Designing a minibinder for a Virgibacillus SCP2 domain-containing protein

This site poses a problem of mixed chemistry. The target, an SCP2 domain-containing protein from Virgibacillus, presents a largely helical surface where phenylalanine, leucine, methionine and isoleucine lie beside acidic and basic residues. A binder must cover oily side chains while leaving nearby charges with either water or a partner.

Target sequence: MLEAGRILQQMNEAINEKSSIIKDMDAVYQFNFKNSDSATYQLVIREENSFVIEGIAEKADCTLHMKTEHFTYLATGKLSGTKAFLSGKLKVEGDMRLAIRLQDLISLYNKQ

Starting binder sequence: SEEELFEGLPPEQQAKLEEVRRQGLDLVRKQYPNPSDMSEADREDYRRELLRFLRLARRDILEEGREAAQ

The two are predicted to dock like this:
């Protein structure tokens, strides 16, 4: 599993520890990591539950494209989502509201 | 308010924040090519989230400016 996939699993654990943040939420995030390994992951949210899938299992509501290096910086608080978006390090497709809410989910991981 | 976020910024920083606003609105337009498909609840939801995104972007833009001045 890539470092980014491990970080996604850790984010998912943090989300499930404070699952009220995803209450009434149904969403599929897709992460397309642009490195030599070109890995794809999905974070699937079904109300009070979330889980990480390697690959594509469901239709994504919000797709994020970035290098794994930049995702690592984003997840550890070294790069903000807005800086990543402005600089082109993060490309977003789909529901903008979900992309912005992802900042809240990443914050749970950053603060642990 | 949105206008308050732009006030007091030097023109260079205002331009950066305006680009963030434009890109956020572009994503909404791609999701709703026909604006009449947006419910009033959706419109308010998008307005609130875009404003929150602009606040975050403003913070980052101000931080970049402060670091560049050192």
């Amino acid at each position: 599993m890539l470092e980014a996939g491990r970080i996604l699993q850790q984010m998912n654990e943090a989300i499930n520890e404070k699952s009220s943040i995803i209450k009434d939420m149904d969403a599929v995030y897709q992460f397309n990591f642009k490195n030599s390994d070109s890995a794809t992951y999905q974070l699937v949210i079904r109300e009070e539950n979330s889980f990480v899938i390697e690959g594509i299992a469901e239709k994504a509501d919000c797709t994020l494209h970035m290098k794994t290096e930049h995702f690592t910086y984003l997840a550890t608080g070294k790069l903000s989502g807005t800086k990543a978006f402005l600089s082109g390090k993060l490309k977003v497709e789909g529901d903008m509201r979900l992309a912005i809410r992802l900042q809240d989910l990443i914050s749970l991981y950053n603060k642990q | 308010s949105e206008e308050e976020l732009f006030e007091g910024l030097p023109p260079e920083q205002q331009a950066k924040l305006e680009e963030v606003r434009r890109q956020g609105l572009d994503l909404v337009r791609k999701q709703y090519p026909n604006p009449s498909d947006m419910s009033e609840a959706d419109r308010e939801d998008y307005r609130r989230e875009l404003l929150r995104f602009l606040r975050l972007a403003r913070r980052d833009i101000l931080e970049e400016g402060r670091e560049a001045a050192q």

All structures and binding outcomes here are computed predictions, and none comes from an assay. Each trial makes one replacement in the incumbent, the best design so far. The binder has 70 residues, so every residue numbered 80 or above belongs to the target.

1. Can Leu56Ile, in binder helix 3, be made without losing binding? Result: Yes, predicted binding holds steady. Leucine only grazes the target's Thr82, and isoleucine grazes Thr82 and Gln103. Elsewhere, binder Glu19 and Leu50 come to rest against target Leu86 and Met96, respectively, without evident benefit. Reshaping a nonpolar side chain seems to matter little at this lightly engaged position, and the starting design remains the incumbent.

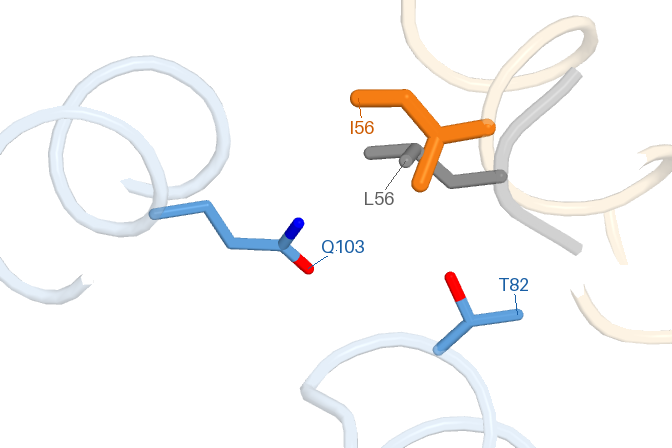
Leu56Ile is shown with the old side chain in gray, the new one in orange, and target Thr82 and Gln103 in blue. Here and below, any dashes link polar atoms that lie close in one sampled model; some don't hold up in repeat predictions, and the text doesn't count them.

2. Would Tyr32Asp, in a binder loop, hurt attachment to the target? Result: No, it is predicted to have no real effect. Tyrosine brushes the target's Arg97, while aspartate makes no lasting contact. An acid could pair with arginine, but this short one probably sits too far away. Tyr32 stays.

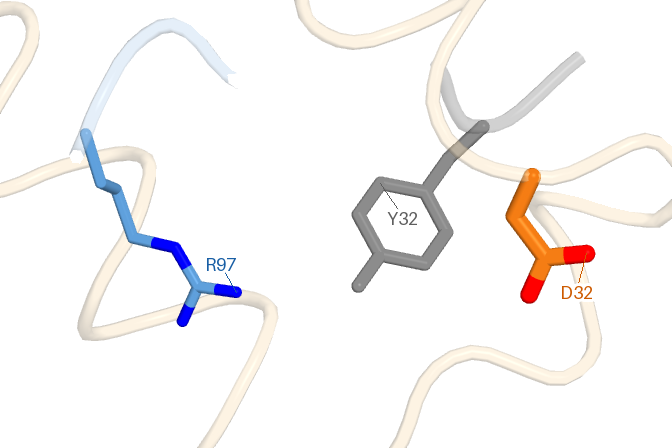
Tyr32Asp is shown with target Arg97.

3. True or false: with Gln23Arg in helix 2, the binder holds less tightly than the incumbent. Result: False; it is predicted to bind more tightly. Glutamine lies against the target's Phe85. Arginine lies against both Phe85 and Leu86 and hydrogen bonds to their backbone, while binder Leu50 gains contact with target Met96. The likely advantage is a long side chain that covers nonpolar surface and ends in donors suited to backbone carbonyls. Arg23 is carried forward.

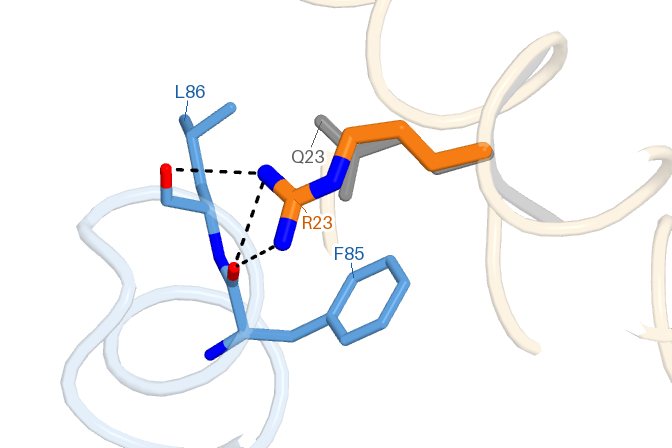
Gln23Arg is shown with target Phe85 and Leu86.

4. In the model, does Leu56Glu, in helix 3, tighten or loosen the complex? Result: Neither; modelled binding is about the same. Leucine's faint contacts with target Thr82 and Gln103 give way to a hydrogen bond from glutamate to Gln103. That bond may do little more than replace bonds to water. The incumbent keeps Leu56.

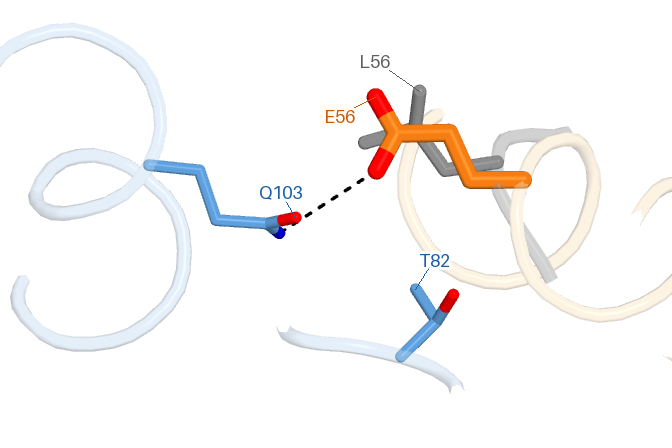
Leu56Glu is shown with target Thr82 and Gln103.

5. Can Val20Gln, in helix 2, be made without losing binding? Result: No, binding is predicted to drop. Valine rests against the target's Leu86, one branched hydrocarbon against another. The glutamine variant cannot be placed reliably on the target, so its contacts are unknown. A longer, polar side chain plausibly suits this oily spot less well. Val20 stays.

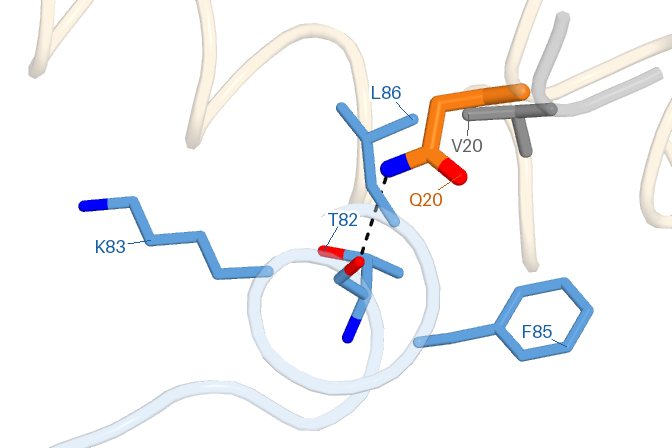
Val20Gln is shown with target Thr82, Lys83, Phe85 and Leu86.

6. Would Asp42Glu, in helix 3, weaken the binder's hold? Result: No, little effect is expected. Aspartate forms a salt bridge with the target's Arg97, whereas the longer glutamate only skims it. The loss may be tolerated because binder Asp45 also pairs with that arginine and the negative charge is preserved. The incumbent is unchanged.

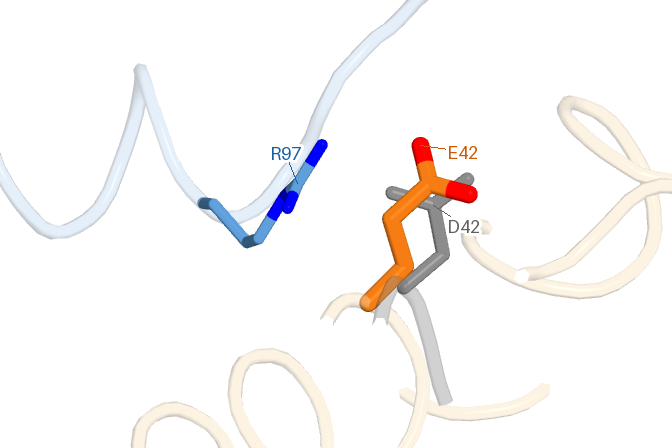
Asp42Glu is shown with target Arg97.

7. True or false: Tyr46Gln, in helix 3, gives weaker binding than the incumbent has. Result: True, predicted binding is weaker. Tyrosine hydrogen bonds to the target's Asp95 and lies across Met96 and Arg97. No dependable bound arrangement emerges for the variant, so only the old contacts offer a clue. Glutamine can also hydrogen bond, but it probably lacks the reach and broad face needed to do both jobs. Tyr46 stays.

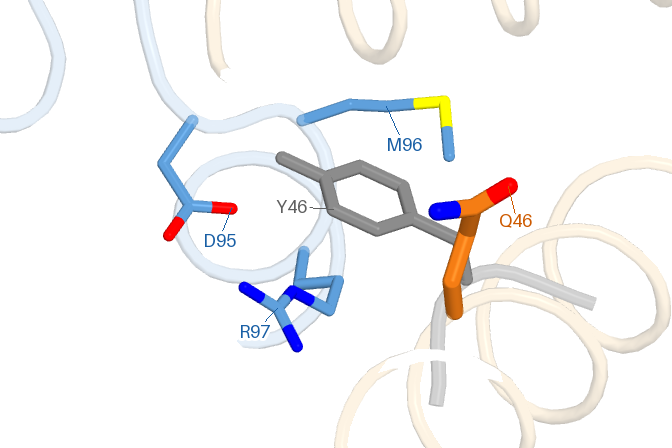
Tyr46Gln is shown with target Asp95, Met96 and Arg97.

8. Does Gly24Ser, in helix 2, tighten or loosen the modelled complex? Result: It is predicted to tighten it greatly. Glycine scarcely reaches the target's Phe85 and Met96, while serine settles against Met96. Other binder residues gain too: Val20 meets Phe85, Phe53 meets Met96, and Tyr46 hydrogen bonds to the Met96 backbone. A small side chain may fill a gap, and replacing flexible glycine may steady the helix. Ser24 joins Arg23 in the incumbent.

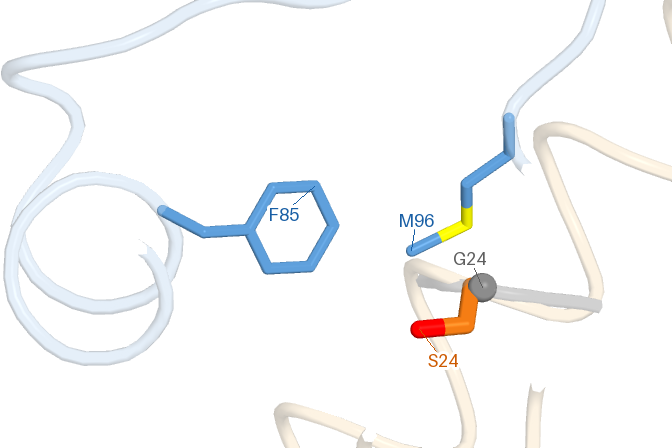
Gly24Ser is shown with target Phe85 and Met96.

9. Can Glu49Tyr, in helix 3, be introduced without a cost to binding? Result: Yes, binding is expected to hold steady. Glutamate leans on the target's Arg97, and tyrosine extends that contact to Ile100 and Arg101. Binder Tyr46 and Arg52 gain packing against Met96 and Ile100, respectively, but Tyr46 loses its backbone hydrogen bond and Phe53 parts from Met96. Gains and losses may cancel. Glu49 stays.

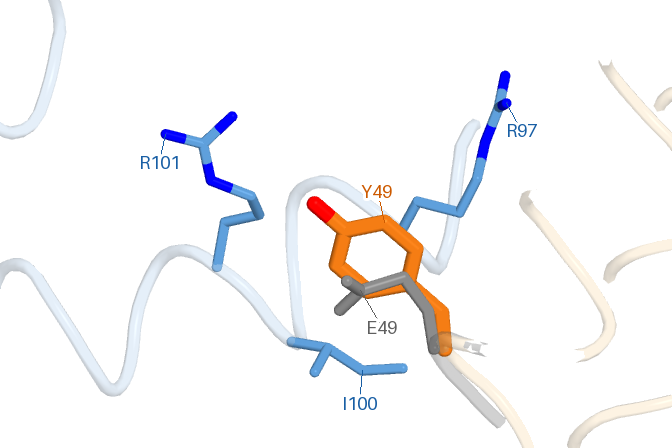
Glu49Tyr is shown with target Arg97, Ile100 and Arg101.

10. Would Leu50His, in helix 3, hurt how the binder sticks? Result: Yes, it is predicted to hurt badly. Leucine sits against the target's Met96, which histidine hardly reaches. Binder Ser24 also loses its packing on Met96, and Tyr46 its hydrogen bond to that residue's backbone. A flat, polar ring seems a poor neighbor for methionine here and may unsettle the surrounding fit. Leu50 stays.

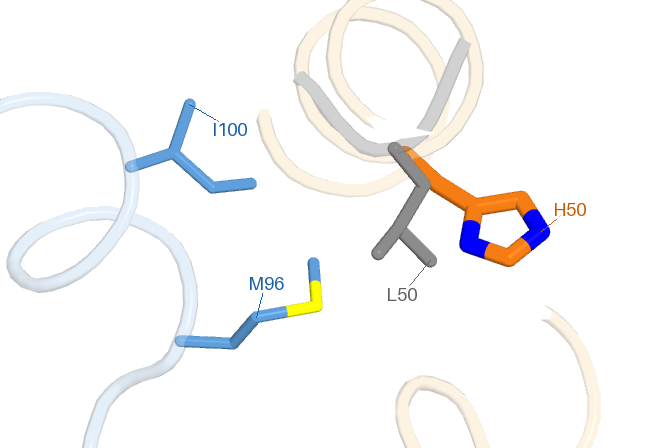
Leu50His is shown with target Met96 and Ile100.

11. True or false: the Glu19His variant, altered in helix 2, binds less tightly than the incumbent. Result: True, it is predicted to bind less tightly. Glutamate has no persistent target contact in the incumbent, and histidine merely brushes target Leu86. These contacts do not explain the loss. Glu19 stays.

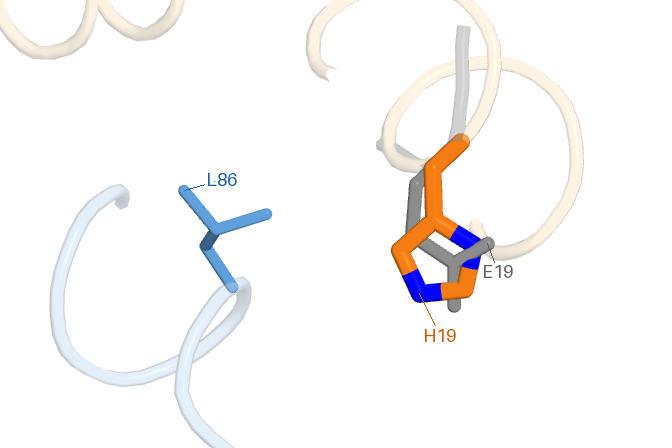
Glu19His is shown with target Leu86.

12. In the model, does Phe53Leu, in helix 3, tighten or loosen the complex? Result: It loosens the modelled complex. Phenylalanine spans the target's Thr82, Phe85, Met96 and Ile100, of which leucine keeps only Ile100. Binder Val20 parts from Phe85, and Tyr46 and Asp60 lose hydrogen bonds to the Met96 backbone and Ser80, respectively, although both gain some packing. Leucine is nonpolar but probably too small to bridge this patch. Phe53 stays.

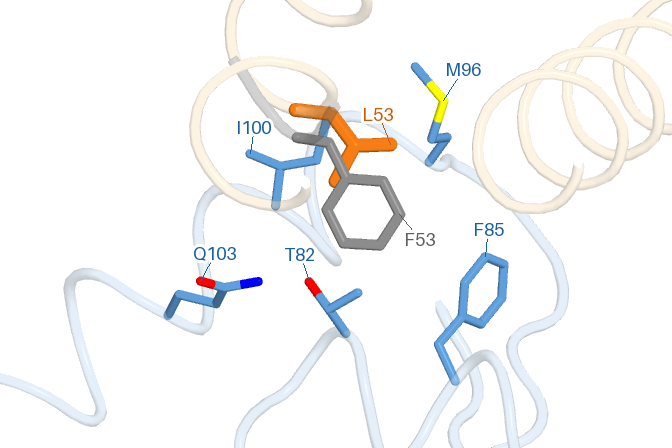
Phe53Leu is shown with target Thr82, Phe85, Met96, Ile100 and Gln103.

13. Can Leu56Tyr, in helix 3, be made without sacrificing binding? Result: Yes, predicted binding stays about level. Leucine only skims target Thr82 and Gln103, while tyrosine rests fully against Gln103. With isoleucine, glutamate and tyrosine all faring like leucine, this position appears to be a tolerant edge where added contact earns little. The incumbent is unchanged.

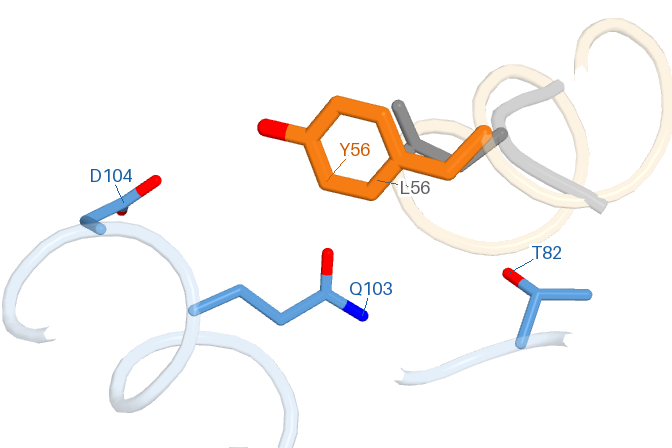
Leu56Tyr is shown with target Thr82, Gln103 and Asp104.

14. Would Phe53His, in helix 3, harm the binder's grip? Result: Yes, it is predicted to do harm. Histidine keeps phenylalanine's contacts with target Phe85 and Ile100 but gives up Thr82 and Met96. Binder Arg23, Val28 and Tyr46 gain packing, yet Ser24 leaves Met96, and the hydrogen bonds from Tyr46 to Met96 and Asp60 to Ser80 disappear. Together with the leucine result, this suggests that the position needs both size and nonpolar character. Phe53 stays.

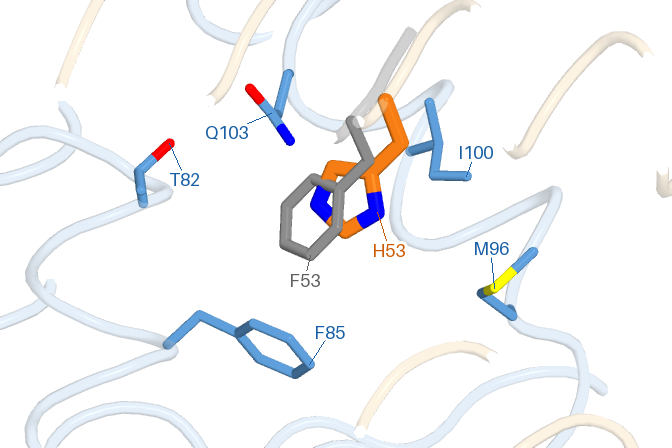
Phe53His is shown with target Thr82, Phe85, Met96, Ile100 and Gln103.

15. True or false: Leu27Ile, in helix 2, leaves the binder less tightly bound than the incumbent. Result: False; predicted binding is tighter. Both isomers touch the target's Phe85, Val92 and Met96. Binder Tyr46 gains packing against Met96 as Ser24 loses it. Branching nearer the backbone may give a closer fit, though such similar contacts leave the cause uncertain. Ile27 is carried forward with Arg23 and Ser24.

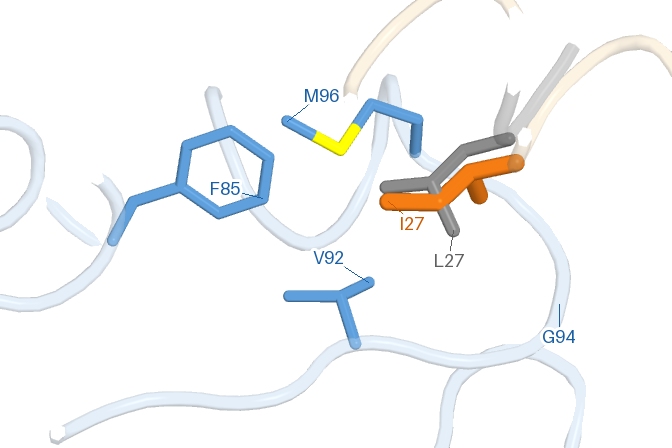
Leu27Ile is shown with target Phe85, Val92, Gly94 and Met96.

16. Does Arg52Lys, in helix 3, tighten or loosen the modelled complex? Result: Neither; computed binding is essentially unchanged. Arginine and lysine each form a salt bridge with the target's Asp104, which suggests that either long, positively charged side chain can serve. The incumbent keeps Arg52.

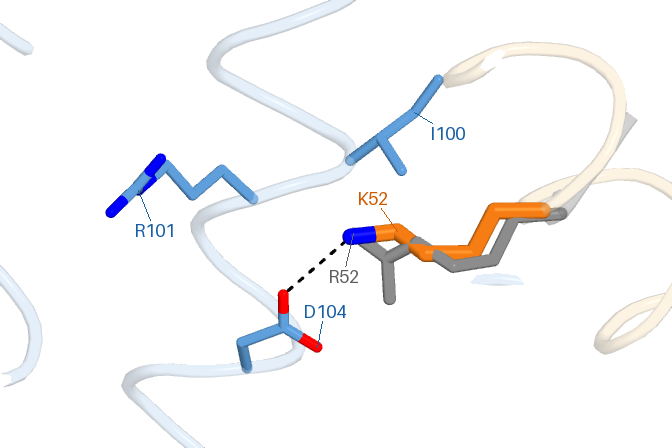
Arg52Lys is shown with target Ile100, Arg101 and Asp104.

17. Can Asp45Pro, in helix 3, be made without losing binding? Result: No, binding is expected to fall. Aspartate lies against the target's Arg97 and forms a salt bridge with it, while proline keeps no stable contact. Losing the charge pair is a likely cause. Proline also lacks a backbone amide hydrogen and may disturb the helix, and this trial cannot separate the two effects. Asp45 stays.

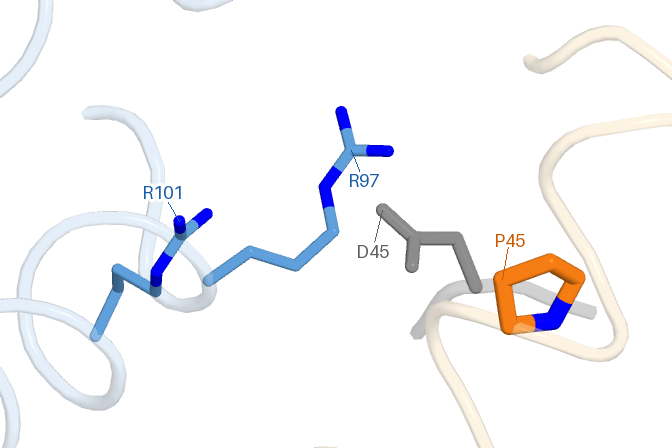
Asp45Pro is shown with target Arg97 and Arg101.

The best design overall carries Gln23Arg, Gly24Ser and Leu27Ile. It is predicted to bind far better than the starting design, and its interface is modelled with confidence.

Final binder sequence: SEEELFEGLPPEQQAKLEEVRRRSLDIVRKQYPNPSDMSEADREDYRRELLRFLRLARRDILEEGREAAQ

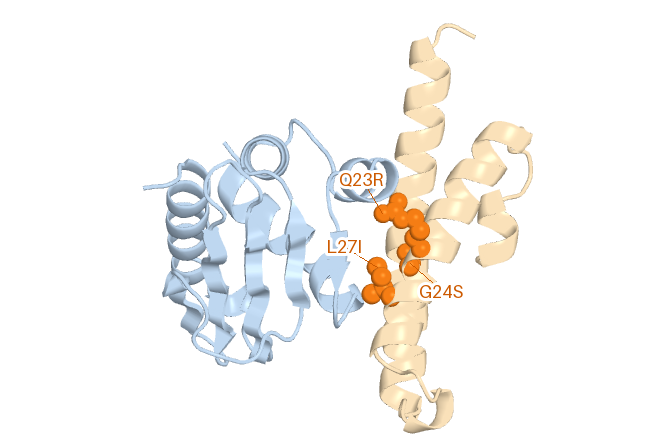
The whole final complex is shown with the target in pale blue, the binder in pale orange, and the side chains that differ from the start as orange spheres.

The predictions favor a binder that closely covers the target's Phe85, Leu86, Met96 and Ile100. On binder helix 2, that means nonpolar valine at 20, serine over glycine at 24, isoleucine over leucine at 27, and an arginine at 23 that reaches the backbone of Phe85 and Leu86. On helix 3, it means aliphatic leucine at 50, a large nonpolar ring at 53, and tyrosine at 46, which combines packing with hydrogen bonds to target Asp95 and Met96.

Around that patch, the favored design pairs charges: binder Asp45 with target Arg97, and arginine or lysine at 52 with target Asp104. Binder Asp60 hydrogen bonds to target Ser80 and Thr82, though no trial tests its importance. Positions 32, 42, 49 and 56 tolerate the replacements tried but gain nothing from them.

The predictions advise against glutamine at 20 or 46, histidine at 53 and especially at 50, leucine at 53, and proline at 45. They also disfavor histidine at 19, for reasons the contacts leave open. Overall, they favor refining the fit around the target's Phe85 and Met96 over adding contacts at the edge of the site.